# Reading a nanobody interface on an MmcQ/YjbR family protein

The surface covered by this nanobody lay on an MmcQ/YjbR family DNA-binding protein from Actinomycetes. It comprised a largely uncharged helix and loop near the N terminus, a later helix bearing arginines and a run of acidic side chains, and the C-terminal end of the chain. All structures described here were models, and computation rather than experiment decided whether a mutation strengthened binding, weakened it or left it alone.

Target sequence: MTAPGIAAYCLGLNGTSEDTPFPRSPGLTVFKVGGRIFAFCALGELPLKISLKCDPDDALRLREAHPAVVPGWHLNKRHWNTVTVGELPARMVRELIEDSYDLVVAGLPKAERLRLDRA

Starting nanobody sequence: EVQLVESGGGVVQPGGSLRLSCAASGFTFSSFQMYWYRQAAGIERELIASISKGGYTDYVDSVKGRFTISRDNSENTMYLQMNSLRAEDTGLYYCARRHLGVPSRGLGRFYWGQGTLVTVSS

Modelled complex:
Amino acid sequence: MTAPGIAAYCLGLNGTSEDTPFPRSPGLTVFKVGGRIFAFCALGELPLKISLKCDPDDALRLREAHPAVVPGWHLNKRHWNTVTVGELPARMVRELIEDSYDLVVAGLPKAERLRLDRA
Amino acid sequence: EVQLVESGGGVVQPGGSLRLSCAASGFTFSSFQMYWYRQAAGIERELIASISKGGYTDYVDSVKGRFTISRDNSENTMYLQMNSLRAEDTGLYYCARRHLGVPSRGLGRFYWGQGTLVTVSS
């Protein structure tokens, strides 16, 4: 997957936006839903990496099975993985993005979750 | 309530074509990514294609170049054009949409249709 492909996929999910909220890291793009970040990506850097929220048990399993999946750098390592995109099948990367999105949406207020689900 | 209804399945010879439809209701169709899955006898449902709300498409390798997913947001309908069909494509074909905010893995995180049967006779 390419950097434009990653951005397009993240923004294709319902209710999402992108932002560059870190002045000292202007190349670091975040993707949000409901005002909360579900993905961090330095879209201009190689190798291409994306940081995603993950269920803690799944995070451990994924790290054990895939060298490309490591604990989230500068993030809560229990809940975040950093993935080297080019070292996994593209479909797997997309599934991990969707999982992160769903975890973030699950933590939103109920009214917002229901609005997104029916919007 | 979210409803997905597949149609267009049937019996076809190898090398033939079919077009499947998924009629959607109960939600704003144009706001959601949509999926086609298939299930052959004795195996789990597998993803075959997806289409984002903006029309960005994605396919598993086994169907690339043969299948085309599309959507018509004005008709609340998703399609799967299947060309160059093979015996291995035989199965029950499902339309799917993700539940938002269900942090579970696997098939339980989707709304499903009833499926439409595709049989490719050898």

Residues were numbered sequentially along each chain, without an antibody numbering scheme. Each variant was built on and compared with the reference, meaning the best design up to that point. The nanobody's three binding loops are called CDR1, CDR2 and CDR3.

## The N-terminal patch and the charged helix

The first variant changed binder Ser31 to Tyr in CDR1 and Lys53 to Tyr in CDR2. The serine had only grazed target Asn14 and Ala119, while the lysine had rested against target Gly12. Predicted affinity was lower than for the starting design, which remained the reference. No reliable pose emerged. Two large rings may have been hard to accommodate beside the target's loop, but their effects could not be separated here.

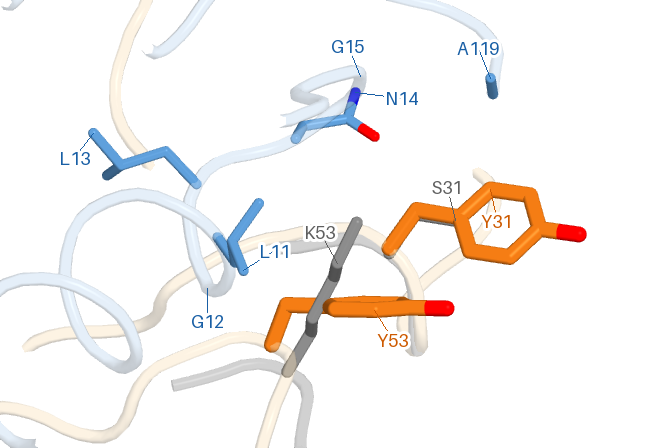
Ser31 to Tyr and Lys53 to Tyr near target Gly12, Asn14 and Ala119, with old side chains in gray, new ones in orange and target residues in blue. Dashes in these pictures mark polar contacts in a single prediction; a bond that most other predictions lack is treated as absent in the text.

Next came binder Asp58 to Trp. This CDR2 aspartate had lain against target Arg94 and formed a salt bridge with it, a close pairing of opposite charges. The variant scored far below the reference and could not be placed on the target with confidence. Tryptophan probably cost the interface that charge pair while demanding much more room.

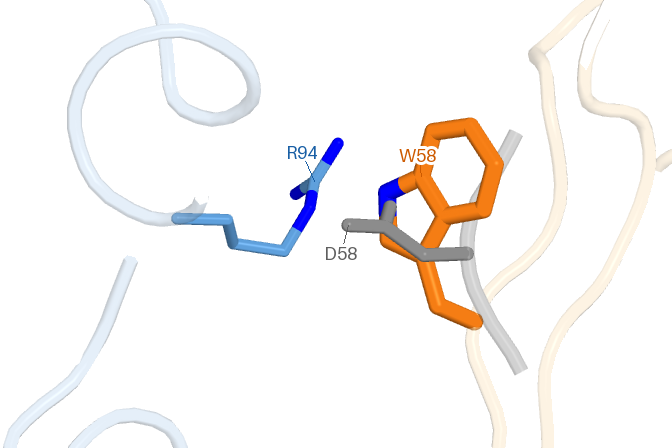
Asp58 to Trp beside target Arg94.

Binder Gln33 to Tyr in CDR1 was combined with Arg98 to Asn in CDR3. The glutamine had touched target Tyr9 and hydrogen-bonded to both it and target Glu98, and the arginine had formed salt bridges with target Glu98 and Asp102. This variant was expected to be a much weaker binder, and its pose was uncertain. A short, neutral asparagine could not have replaced those salt bridges, although the bulk of the tyrosine might also have contributed.

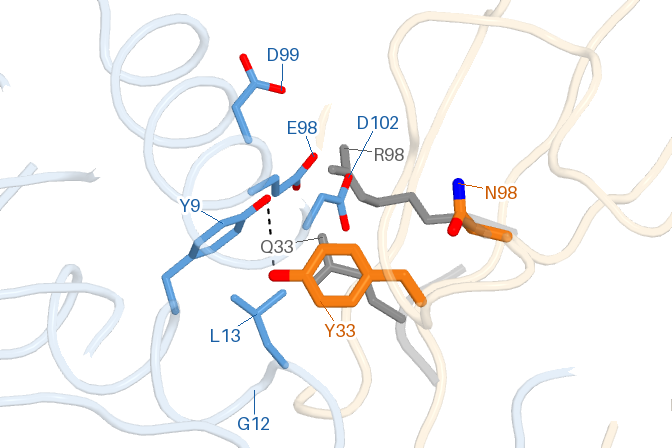
Gln33 to Tyr and Arg98 to Asn, with target Tyr9, Glu98 and Asp102 among the residues drawn.

## CDR1 at the target's C terminus

Binder Gly26 to Glu added a side chain where the backbone had hydrogen-bonded to target Arg118. Predicted affinity was essentially unchanged, and the mutation was not kept. The glutamate scarcely reached that arginine, and contacts of binder Tyr56 with target Tyr9 and binder Val60 with target Arg91 disappeared. Placing an acid near a base had not produced a salt bridge, and the original hydrogen bond seemed to matter little.

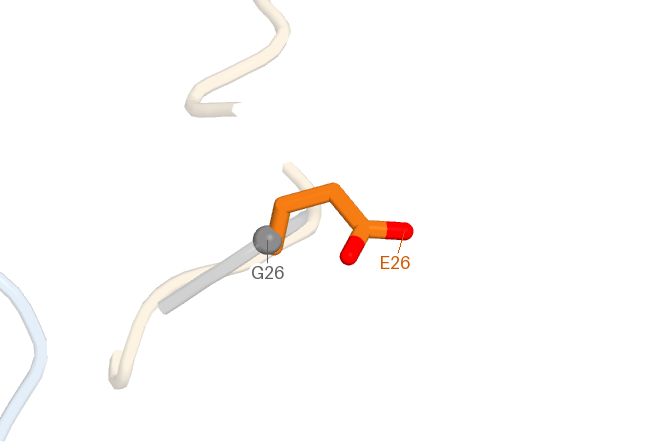
Gly26 to Glu, with no target residue near enough to be drawn.

## Position 33 and the surface around target Tyr9

Binder Gln33 to Met replaced the amide that had hydrogen-bonded to target Tyr9 and Glu98. The variant outperformed the starting design in silico and became the reference. Methionine nestled against target Tyr9 and Leu13, suggesting that a flexible, nonpolar chain suited this patch better than a polar one.

Other contacts moved too. Binder Arg98 gained contact with target Tyr101, the backbone of binder Gly101 bonded to target Arg113, and binder Tyr56 shifted from target Tyr9 to Ala8. Binder Lys53 left target Gly12, and binder Arg105 lost its salt bridge to target Asp99.

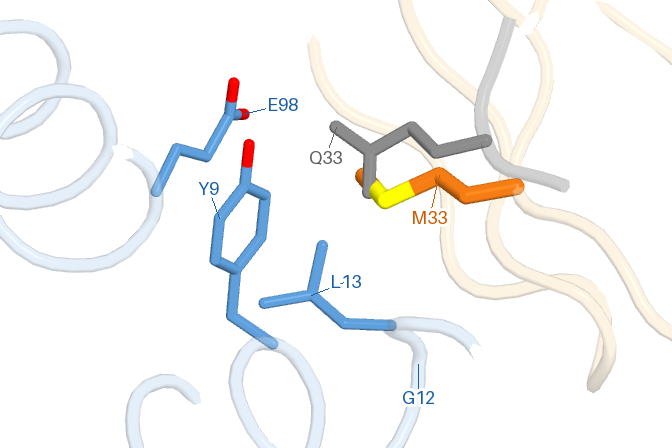
Gln33 to Met among target Tyr9, Gly12, Leu13 and Glu98.

The following variant paired binder Met33 to His with Asp58 to Glu. The methionine had touched target Tyr9 and Leu13, and the aspartate had engaged target Arg94. The pair scored below the reference. Histidine reached only the tyrosine, while glutamate kept the salt bridge but no longer lay against the arginine. New hydrogen bonds from binder Thr28, Ser31 and Lys53 to the target's backbone apparently did not offset the poorer packing, for which either mutation could have been responsible.

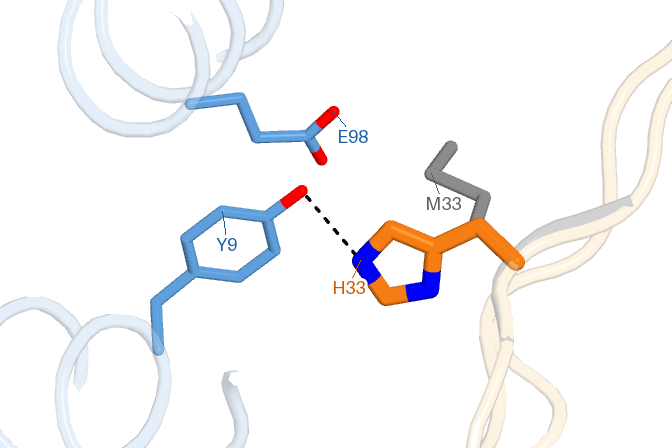
Met33 to His near target Tyr9 and Glu98, with the old binder laid onto the new pose.

The same binder positions were then changed as Met33 to Pro and Asp58 to Tyr, again replacing the partners of target Tyr9, Leu13 and Arg94. Predicted affinity fell sharply, and no dependable pose was obtained. Proline restricts the backbone and might have distorted CDR1, while tyrosine removed the negative charge, as tryptophan had earlier.

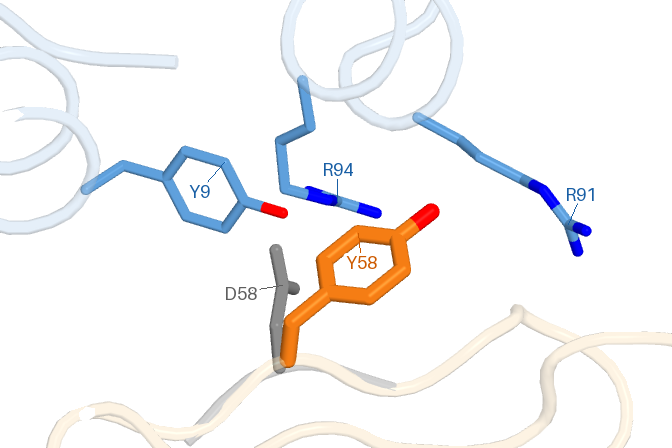
Asp58 to Tyr with target Tyr9, Arg91 and Arg94, the variant laid onto the earlier design's pose.

Binder Met33 to Ala trimmed the side chain lying on target Tyr9 and Leu13 to a methyl group. It underperformed the reference in silico. Alanine made no consistent contact and the pose shifted: binder Lys53 gained contacts with target Gly12, and binder Asp58 with target Arg91, but binder Phe32, Tyr35 and Tyr56 each lost packing. This single mutation suggested that methionine's reach helped to seat the surrounding residues.

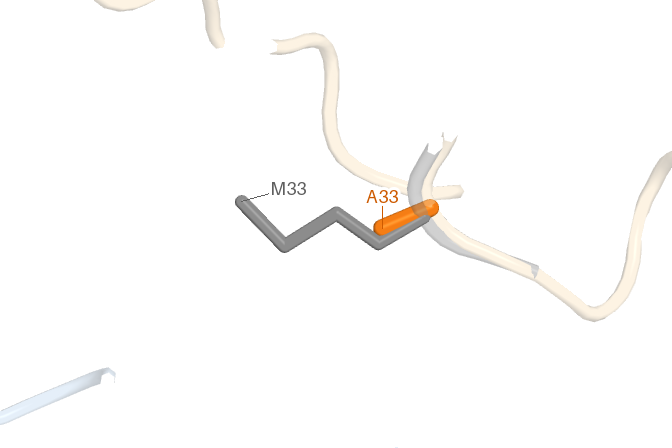
Met33 to Ala, with the old binder laid onto the new pose and no target residue close enough to draw.

Another variant carried binder Met33 to Phe and Arg98 to Phe. The methionine had covered target Tyr9 and Leu13, and the arginine had lain along target Tyr101 while pairing with target Glu98 and Asp102. The result scored far below the reference, without a trustworthy pose. Leaving the two acids without this positive partner was a plausible cause. However, both variants that removed binder Arg98 also put an aromatic ring at position 33, so its importance remained an inference.

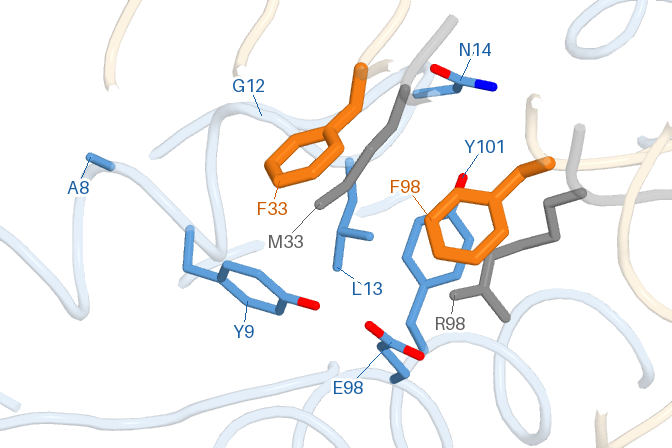
Met33 to Phe and Arg98 to Phe near target Tyr9, Leu13, Glu98 and Tyr101.

## CDR3 and the C-terminal helix

Within CDR3, binder Gly101 to Leu was made together with Arg109 to Lys. The glycine had offered a backbone hydrogen bond to target Arg113, and the arginine had formed salt bridges with target Glu98, Asp99 and Asp102. Predicted affinity was higher, and both mutations joined Met33 in the reference.

Leucine preserved the backbone bond and added contacts with target Lys110, Arg113, Leu114 and Asp117. Lysine retained the bridges to target Asp99 and Asp102. Added packing, a less flexible loop or a better-fitting positive side chain could each have explained the gain.

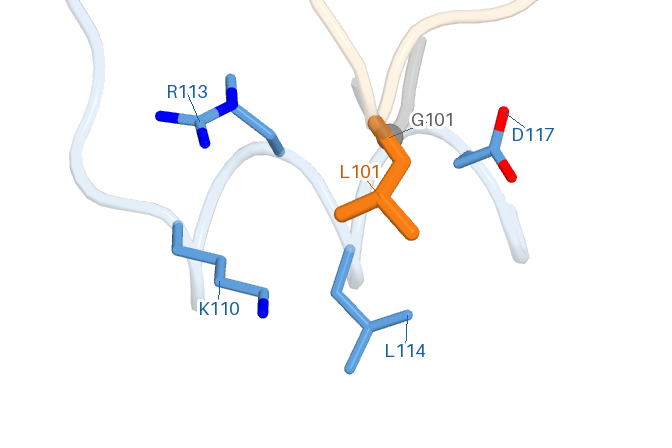
Gly101 to Leu against target Lys110, Arg113, Leu114 and Asp117.

Binder His99 to Asn altered a CDR3 residue that had only brushed target Asp117. The variant was expected to be a stronger binder and became the new reference. Asparagine's contact was just as marginal. Elsewhere, binder Leu100 regained a contact with target Tyr101, and binder Lys109 lost its bridge to target Asp99. The direct contacts did not explain the improvement, which may have reflected a subtle change in loop shape.

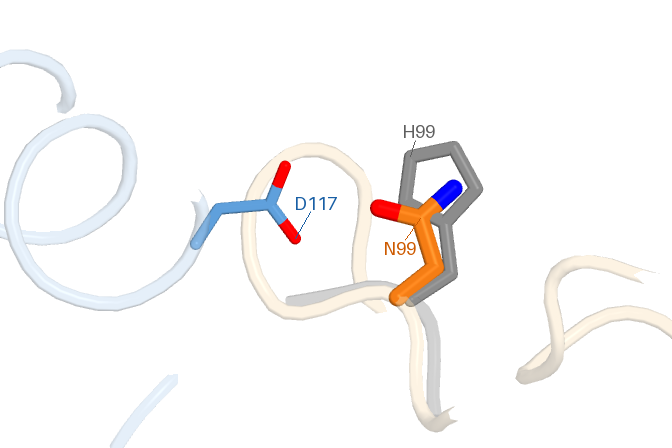
His99 to Asn near target Asp117.

## CDR2 along the target's backbone

Binder Lys53 to Val was tested with Tyr56 to Gln. The lysine had touched target Gly12 and hydrogen-bonded to the backbone of target Leu13, while the tyrosine had leaned on target Tyr9. The variant scored about level with the reference and was not adopted. Valine still touched target Gly12 and formed a backbone-to-backbone hydrogen bond with it. Glutamine bonded to the backbone of target Tyr9, and the backbone of binder Tyr59 bonded to target Arg91. One set of modest interactions seemed to have replaced another.

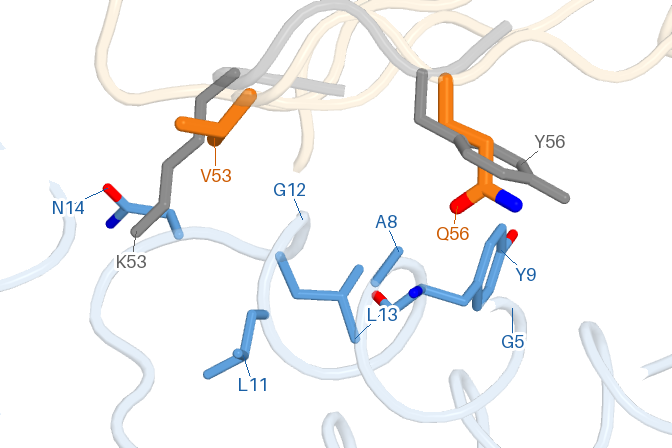
Lys53 to Val and Tyr56 to Gln alongside target Ala8, Tyr9, Gly12 and Leu13.

## The nonpolar contacts of CDR3 and CDR1

Binder Leu100 to Ala shortened a side chain surrounded by target Asn14, Tyr101, Val105, Leu116 and Asp117. Predicted affinity held roughly steady, and leucine stayed in the reference. Alanine kept only the packing and backbone hydrogen bond with target Asp117, and neighboring binder Leu101 and Pro103 also lost some contact. The backbone bond may have mattered more than the side chain's extensive packing.

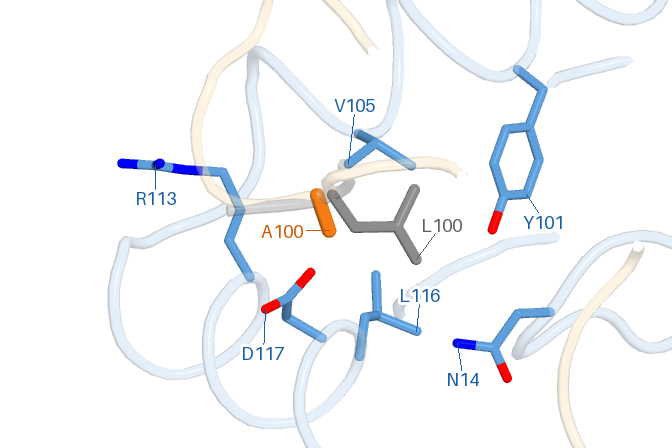
Leu100 to Ala amid target Asn14, Tyr101, Val105, Leu116 and Asp117.

Binder Met33 to Arg put a charge where methionine now touched target Tyr9, Gly12 and Leu13. This variant scored below the reference. Arginine retained only the tyrosine contact and formed no salt bridge with nearby target Glu98. Length and flexibility were apparently insufficient, and the patch seemed to prefer a nonpolar tip as well.

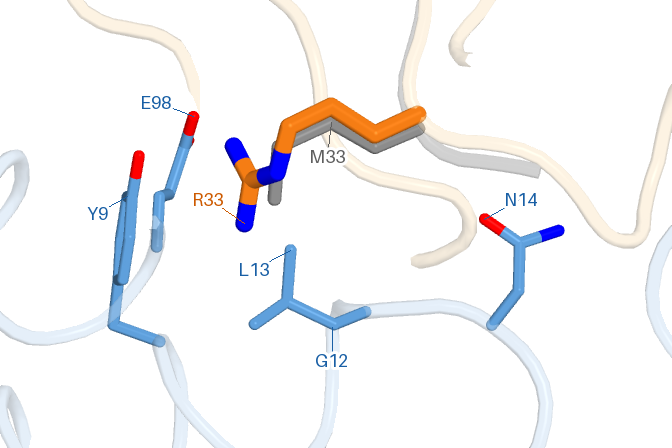
Met33 to Arg near target Tyr9, Gly12, Leu13 and Glu98.

Binder Leu101 to Ala cut back the side chain resting on target Lys110, Leu114 and Asp117. The two designs performed comparably in silico, so the reference stood. Alanine maintained the backbone bond to target Arg113 and still touched target Asp117. The earlier gain from Gly101 to Leu with Arg109 to Lys therefore probably owed little to leucine's bulk. It could have come from replacing glycine at all, or from the lysine.

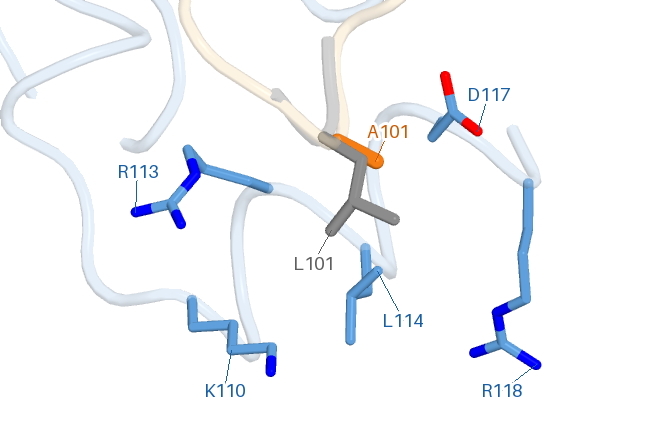
Leu101 to Ala beside target Lys110, Arg113, Leu114 and Asp117.

Binder Asn99 to His, a return to the starting residue, was combined with Leu100 to Val. The asparagine had skimmed target Asp117, and the leucine had contacted target Asn14, Tyr101, Val105, Leu116 and Asp117. Predicted affinity was far lower. Valine kept the backbone bond but no longer reached target Asn14 or Tyr101, and binder Met33, Ser52 and Arg98 lost packing with target Leu13, Gly12 and Asp102, respectively.

Histidine had already scored below asparagine and probably accounted for some of the drop. Because alanine had been tolerated at position 100, smaller size alone was an unlikely explanation for the rest. Valine branches next to the backbone and may have strained the loop, although it was not tested alone.

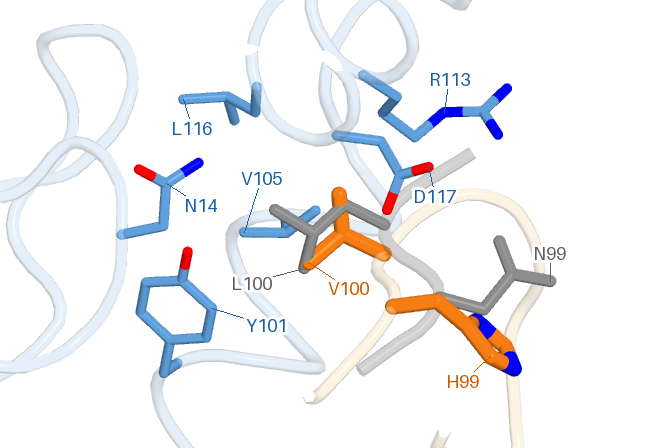
Asn99 to His and Leu100 to Val near target Asn14, Tyr101, Val105 and Asp117.

## Position 53 beside target Gly12

Binder Lys53 to Tyr, this time alone, replaced the residue that had touched target Gly12 and bonded to the backbone of target Leu13. The variant underperformed in silico and was set aside. Tyrosine lay against target Leu11 and Gly12 and hydrogen-bonded to the leucine's backbone, contacts that did not themselves explain the loss. Since valine had been tolerated here alongside Gln56, ring size seemed a likelier cause than lost charge. The same mutation may have contributed to the first variant's result.

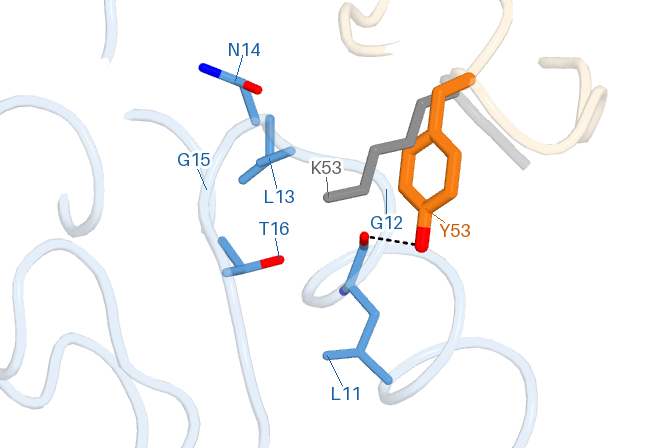
Lys53 to Tyr along target Leu11, Gly12, Leu13 and Asn14.

## The interface as a whole

The best design carried Gln33 to Met, His99 to Asn, Gly101 to Leu and Arg109 to Lys. Its predicted affinity was far higher than that of the starting nanobody, and its interface was modelled with confidence.

Final nanobody sequence: EVQLVESGGGVVQPGGSLRLSCAASGFTFSSFMMYWYRQAAGIERELIASISKGGYTDYVDSVKGRFTISRDNSENTMYLQMNSLRAEDTGLYYCARRNLLVPSRGLGKFYWGQGTLVTVSS

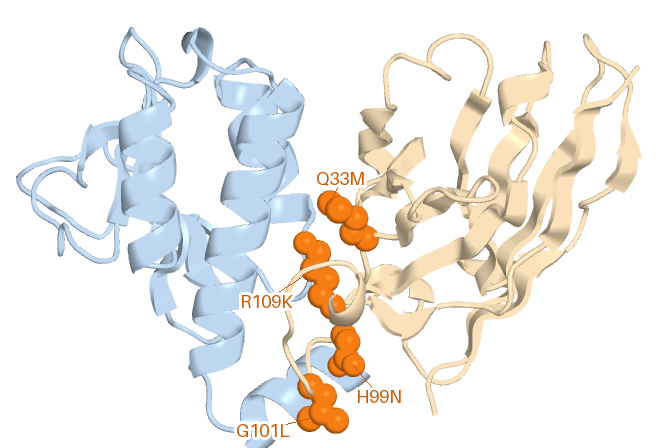
The whole final complex, with the target in pale blue, the binder in pale orange and side chains that differ from the start as orange spheres.

The predictions favored a flexible, nonpolar methionine at binder position 33, lying on target Tyr9, Gly12 and Leu13. They also favored complementary charges along the target's charged helix: binder Asp58 opposite target Arg94 and, on evidence from paired mutations only, binder Arg98 opposite target Glu98 and Asp102, supported by binder Lys109. In CDR3 they preferred asparagine to histidine at position 99. Binder positions 100 and 101 each accepted leucine or alanine, with their backbone bonds to target Asp117 and Arg113 intact. Binder Arg97 and Tyr111 also held target Asp117, but were never varied.

The predictions disfavored a very small or positively charged residue at binder position 33, and every variant with a ring there lost ground, though always with a second mutation. They also argued against aromatic residues at 58, tyrosine at 53, removing the charge at 98, and combining histidine at 99 with valine at 100.